Engineer: The binder covers a mostly helical surface, with both greasy and acidic side chains, on the PTS system N,N'-diacetylchitobiose-specific EIIA component.

Target: MDLEEQVMGIIINAGQSRSLCYEALRHAKNGQFTEAEGLMKEAQEFANQAHLVQTKLIEADEGSGKTKMTLVMVHAQDHLMTSMLAKELVTELIELHKRIA

Starting antibody Fv: VH: QVQLVQSGAEVKKPGSSVKVSCKASGGFFSIFVISWVRQAPGQGLEYLGYIYISIDKKNYNEKFKGRVTITADKSTSTAYMELSSLRSEDTAVYYCARFLLQEYPFLKDPWVWGQGTMVTVSS VL: DVVMTQSPLSLPVTLGQPASISCRSSQSLLDSDGNTYLNWFQQRPGQSPRRLIYKVSNRASGVPDRFSGSGSGTDFTLKISRVEAEDVGVYYCMQLDFRSLTFGQGTKLEIK

Here is the predicted structure of the unmutated complex.
Amino acid sequence: MDLEEQVMGIIINAGQSRSLCYEALRHAKNGQFTEAEGLMKEAQEFANQAHLVQTKLIEADEGSGKTKMTLVMVHAQDHLMTSMLAKELVTELIELHKRIA
Amino acid sequence: QVQLVQSGAEVKKPGSSVKVSCKASGGFFSIFVISWVRQAPGQGLEYLGYIYISIDKKNYNEKFKGRVTITADKSTSTAYMELSSLRSEDTAVYYCARFLLQEYPFLKDPWVWGQGTMVTVSS
Amino acid sequence: DVVMTQSPLSLPVTLGQPASISCRSSQSLLDSDGNTYLNWFQQRPGQSPRRLIYKVSNRASGVPDRFSGSGSGTDFTLKISRVEAEDVGVYYCMQLDFRSLTFGQGTKLEIK
């Protein structure tokens, strides 16, 4: 898998994970907690795919800076980080909605 | 350019099954969704189901649930749709289409359609 | 299930004149992220469909600016400002979300 495909894979899978988190929160707001948890499990699957690609890039760099950093790669890291944050926050928001239901 | 090439036309008897293939070339495969859509003669487009290839997640139109099976083979960049218990009303052109739910500035054409596969069900 | 209803189902148009196609959904298509995933597809005779419009009003790559989309909630419109001979075909609205994909019945555009 070439670098362009790897970078696109991170962006797309992270984006799908984030979208599923938003959908899960919508279900939790409506008291549909089983649906919300199923969607968060799917979100985790997409996040895992994005993280796998990032891990491969880190391993190939060997901590030495061998991999050139491009703006598209920075953009991909932003997508990965924001999707991870969204997942963490939505997890807490779902728990909150369970307690106030 | 990205192309989806489908398997050839098929003539089937009622009660049998058909499996249509959809091979992607000139682009990425595993990061996309592959959907299957059919069109009976003189009729509109009808969704059958899709597969999120990266996580092997499938979704089926309830009308066809139980009769349709969608799979993908990442090693050959090929998606498959199998429709069982065929009836004469299943006579249609079957399309595969690649897409993404979101738009990305680095992807000019996320939607790509195959050429279609005619499936004729007759006794 | 979301039902997509188009009107008219048949649309004869004089060459060079405007055309308008309506699409109504059985429920709001406004997603929780603030987007509306309503698409328009064109199918020329004997060809596979091609995407014209995504997210209500955005033209897909290579689509002429005489095509425009509008609407919100449950009511959507595709407009062709000046119909050309190459515009003959069937037009479909389509809703898309993570769980479902639904087409309207189609509107056949013909030159009269």

Analyst: All structures and binding outcomes here are computed, not measured. Numbering runs sequentially along each chain. Binder residues are marked heavy or light, and the rest belong to the target.

Engineer: Say we make heavy Y104W/light R99S. The tyrosine rests on I11 and I12, while the arginine grazes E23 and L39. Gain, loss, or no real change?

Analyst: A large predicted loss. No reliable bound structure emerges, so contacts cannot explain it or single out either edit.

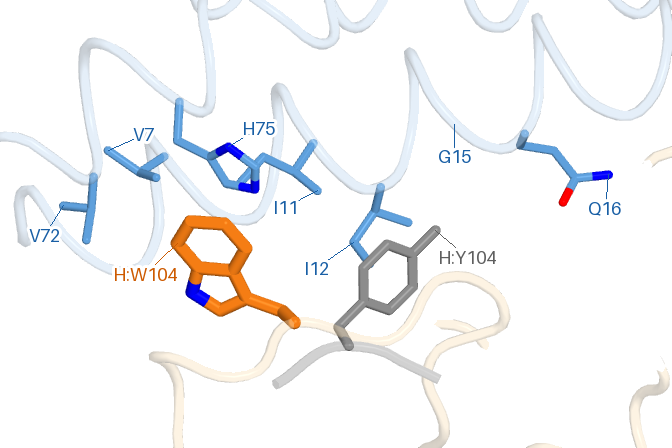
Heavy Y104W near I11 and I12, with the old side chain gray, the new one orange and target residues blue. Dashes in these pictures mark polar contacts in a single prediction; the text counts only contacts that most of the models share.

Engineer: In heavy F28R/S54T, the original phenylalanine covers E4, E5 and M8, and the serine hydrogen-bonds to N13. What is expected relative to the parent sequence?

Analyst: Likely much impaired, with no dependable pose. Arginine may suit greasy M8 poorly, but the threonine could also be responsible.

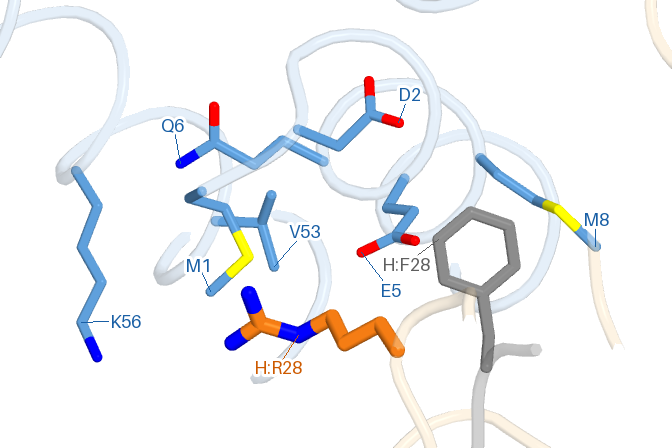
Heavy F28R near D2, E5 and M8.

Engineer: Heavy S54L/K57N replaces that serine and a lysine salt-bridged to E42. How would you characterise the outcome?

Analyst: Severely impaired predicted binding. The binder's placement is uncertain, though leucine cannot supply the serine's hydrogen bond, nor asparagine the salt bridge.

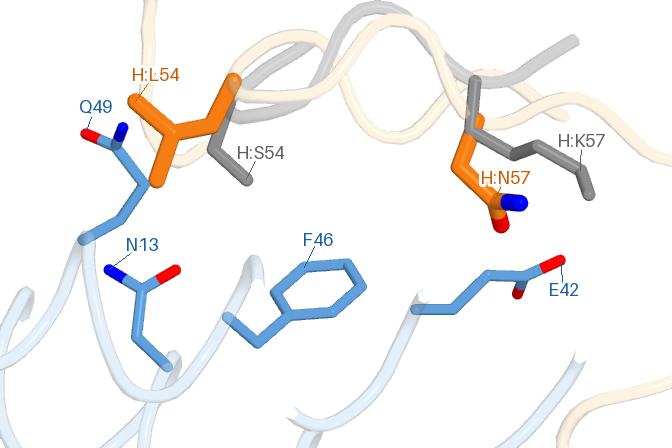
Heavy S54L/K57N near N13, E42 and F46.

Engineer: Light S32G removes a side chain that only brushes Y22 and R26. Would dropping this edit mean missing a better binder?

Analyst: Yes, it is predicted to bind better and becomes the parent sequence. The glycine backbone hydrogen-bonds to E23, and light D33 settles against Y22. Glycine's flexibility may let light CDR1 fit more closely.

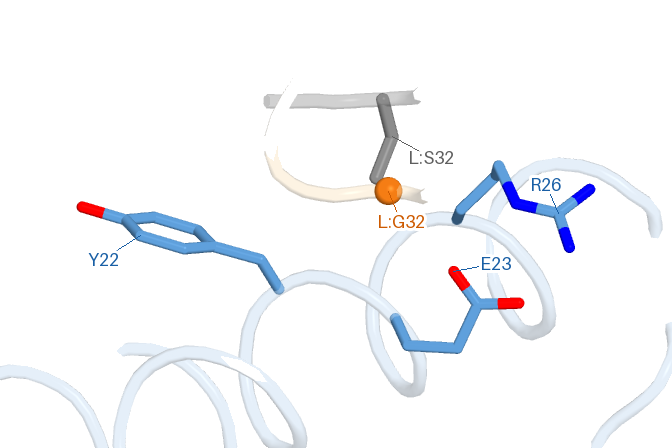
Light S32G near Y22, E23 and R26.

Engineer: Is heavy S54Q/L101F likely to make the binder stickier? The serine bonds to N13, and the leucine hardly reaches Q16.

Analyst: Yes, predicted stickier, so both edits carry forward. Glutamine keeps the N13 bond and reaches Q49, while phenylalanine lies against Q16. Either added contact could help.

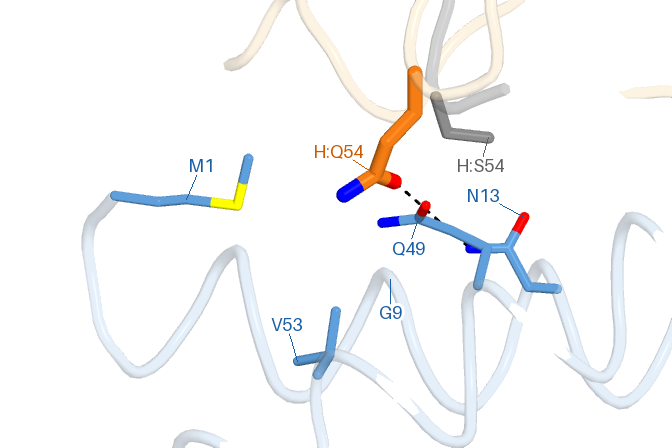
Heavy S54Q near N13 and Q49.

Engineer: Say we introduce heavy Y52A/I55Y. The old tyrosine bonds to N13 and touches F46, and the isoleucine meets F46 and Q49. Gain, loss, or neither?

Analyst: A large computed loss, without a trustworthy pose. Removing one ring may leave a hollow by F46, and adding another may crowd it.

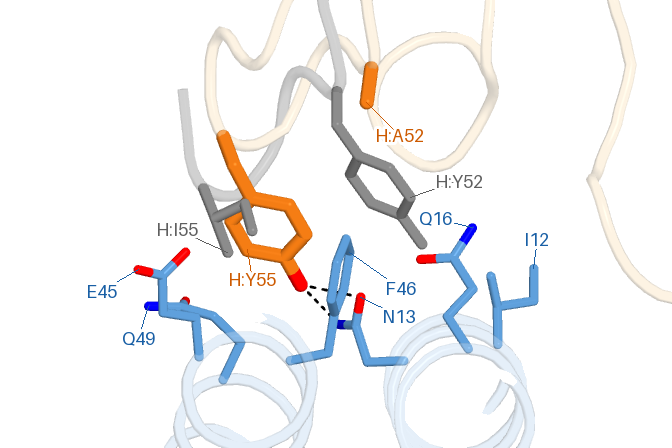
Heavy Y52A/I55Y near N13, F46 and Q49.

Engineer: Heavy Q54S/light D31R replaces the glutamine at N13 and Q49, plus an aspartate close to E23. What is expected against the parent sequence?

Analyst: Likely improved, and both edits are kept. The restored serine still bonds to N13, while arginine only skims E23 and R26. Relief of repulsion between the two acids is a plausible cause, though this step does not isolate it.

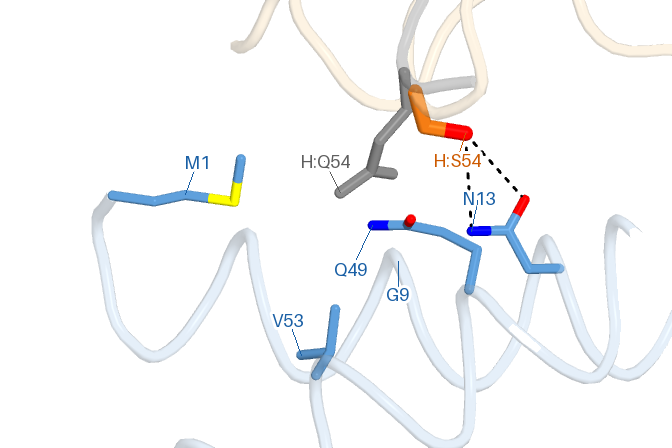
Heavy Q54S near N13 and Q49.

Engineer: Characterise heavy F29K/light L30D. The phenylalanine's backbone bonds to E5, and the leucine just brushes R26.

Analyst: Modelled binding is greatly impaired. Lysine forms a salt bridge with D2 and touches E5, and aspartate stays marginal at R26. Heavy F28 loses D2, E4 and E5, suggesting a disturbed heavy CDR1 that the new bridge cannot offset.

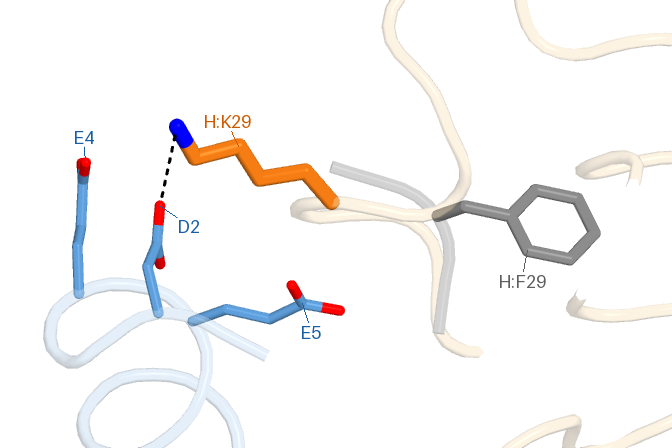
Heavy F29K near D2, E4 and E5.

Engineer: Heavy F101H/F106V changes the ring on Q16 and the ring over M8, I11 and I12. Would skipping it mean missing a better binder?

Analyst: No, predicted binding declines sharply. Histidine still meets Q16, but valine reaches only M8. Uncovering part of the hydrophobic patch probably hurts, although histidine may share the blame.

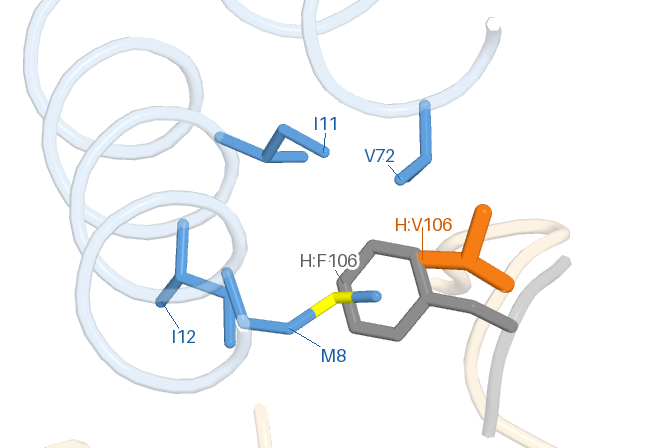
Heavy F106V near M8, I11 and I12.

Engineer: Is heavy F101L/light F98H likely to be stickier? Both original rings touch Q16, and the light one also covers L20 and E23.

Analyst: No, predicted less sticky. Leucine retains Q16, while histidine keeps L20 and trades Q16 and E23 for L39. Thinner packing around Q16 may be the cost.

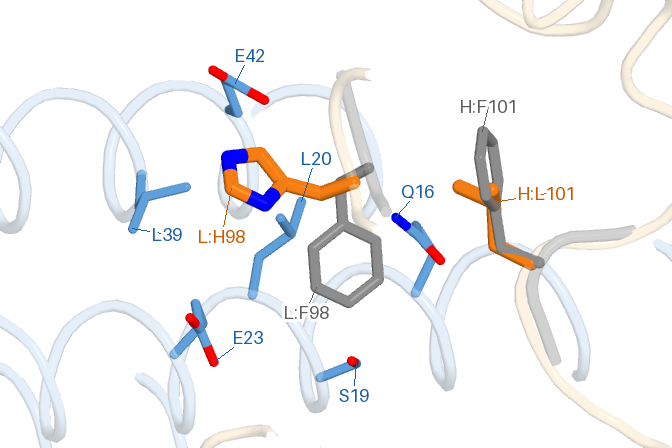
Heavy F101L/light F98H near Q16, L20, E23 and L39.

Engineer: Say we make heavy Y52E/light G32R. The tyrosine bonds to N13 and lies against Q16 and F46, and the glycine backbone bonds to E23. Gain, loss, or no change?

Analyst: A large predicted loss. Glutamate keeps F46 but sits near E42, and arginine leans on R26 near K29. Both hydrogen bonds disappear, and like charges probably add a penalty at each site.

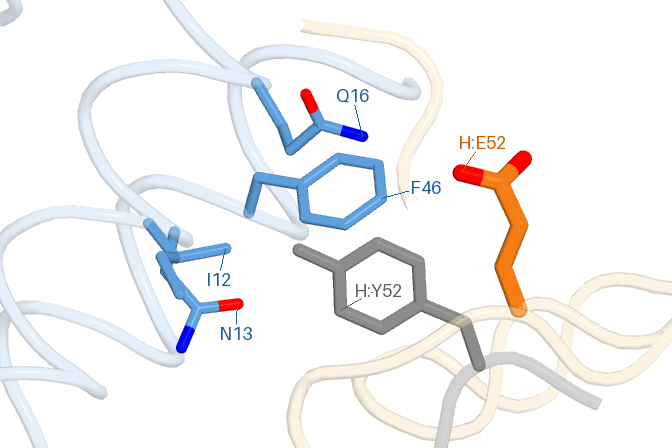
Heavy Y52E near N13, Q16 and F46.

Engineer: What is expected from heavy F101L alone, replacing the ring against Q16?

Analyst: Likely impaired relative to the parent sequence. Leucine still touches Q16, while heavy I31 loses G9. This step isolates the phenylalanine's contribution, perhaps a broader, flatter face against the glutamine.

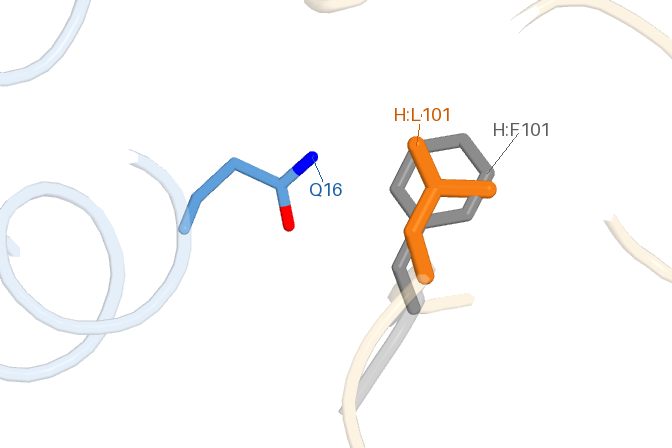
Heavy F101L near Q16.

Engineer: Characterise heavy F29L/Y52R. The phenylalanine's backbone bonds to E5, and the tyrosine engages N13, Q16 and F46.

Analyst: Computed binding is heavily impaired. Leucine makes no lasting target contact. Arginine keeps F46 and bridges to E42 but gives up N13 and Q16. Matching a charge apparently cannot repay what these edits remove.

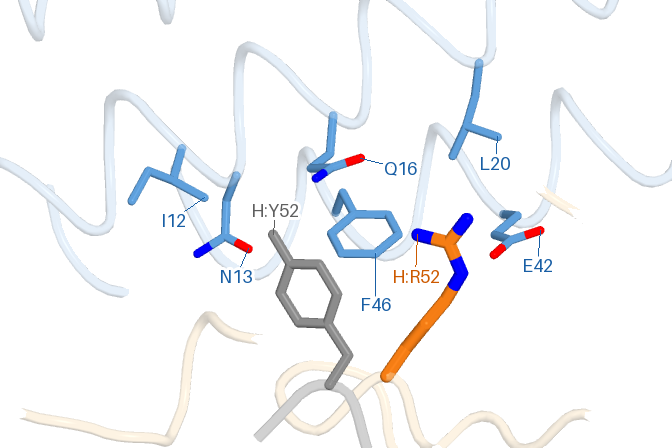
Heavy Y52R near N13, Q16, E42 and F46.

Engineer: Heavy F28H swaps the ring that now covers D2, E4, E5 and M8. Would leaving it out mean missing a better binder?

Analyst: No, it is predicted to bind about the same, so the parent sequence stays. Histidine touches E5 and M8 and hydrogen-bonds to E5, which may balance the lost contacts.

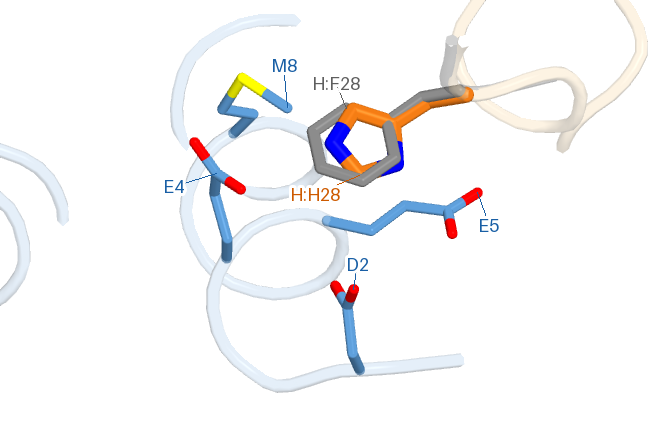
Heavy F28H near D2, E4, E5 and M8.

Engineer: Is heavy F101S/Q102L likely to be stickier? The phenylalanine rests on Q16, and the glutamine hydrogen-bonds to S19.

Analyst: No, predicted far less sticky. Serine touches and bonds to Q16, while leucine meets G15 and forfeits the S19 bond. Losing the ring and that bond probably outweighs the new contacts.

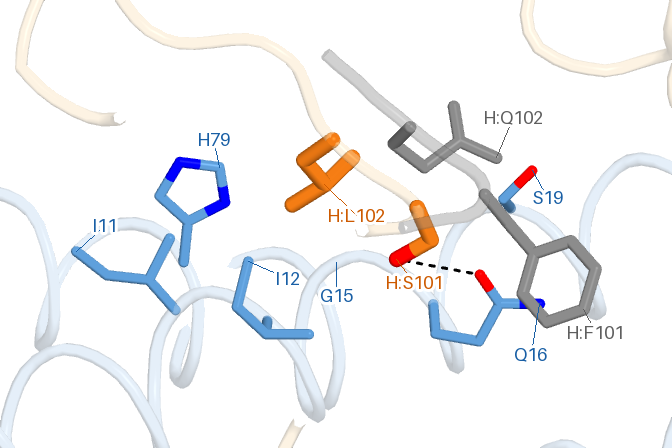
Heavy F101S/Q102L near G15, Q16 and S19.

Engineer: Which design ranks best overall?

Analyst: The one carrying heavy L101F/light D31R/light S32G. It is predicted to bind far better than the start, with a confidently modelled interface.

Its sequence: VH: QVQLVQSGAEVKKPGSSVKVSCKASGGFFSIFVISWVRQAPGQGLEYLGYIYISIDKKNYNEKFKGRVTITADKSTSTAYMELSSLRSEDTAVYYCARFLFQEYPFLKDPWVWGQGTMVTVSS VL: DVVMTQSPLSLPVTLGQPASISCRSSQSLLRGDGNTYLNWFQQRPGQSPRRLIYKVSNRASGVPDRFSGSGSGTDFTLKISRVEAEDVGVYYCMQLDFRSLTFGQGTKLEIK

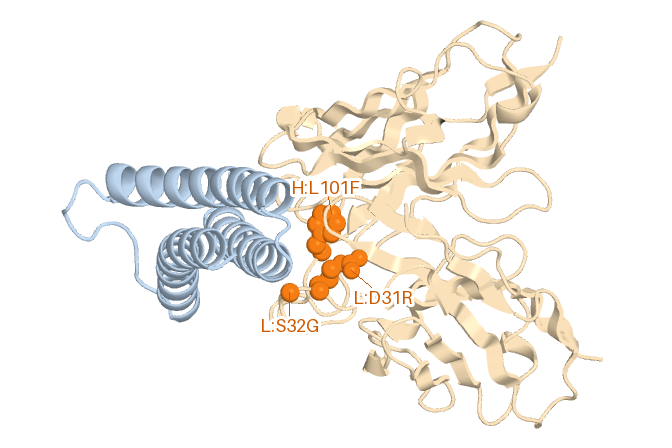
The whole final complex, with the target pale blue, the binder pale orange and side chains differing from the start as orange spheres.

Engineer: What does this target want from a binder?

Analyst: The predictions favor hydrophobic cover over M8, I11 and I12, supplied by heavy I31, L100, Y104 and F106. Beside that patch, heavy 28 accepts phenylalanine or histidine. They favor aromatic rings further along too: heavy F101 on Q16, light F98 on L20, and heavy Y52 on F46. Of those, only heavy F101 is tested alone.

Polar partners complete the modelled interface. Heavy Y52 and S54 bond to N13, heavy Q102 bonds to S19, and heavy K57 offers a positive charge near E42 and E45. Around E23, the predictions favor glycine at light 32 and, less certainly, no acid at light 31.

They disfavor shrinking the central rings, placing like charges together, and trading established packing or hydrogen bonds for a new salt bridge.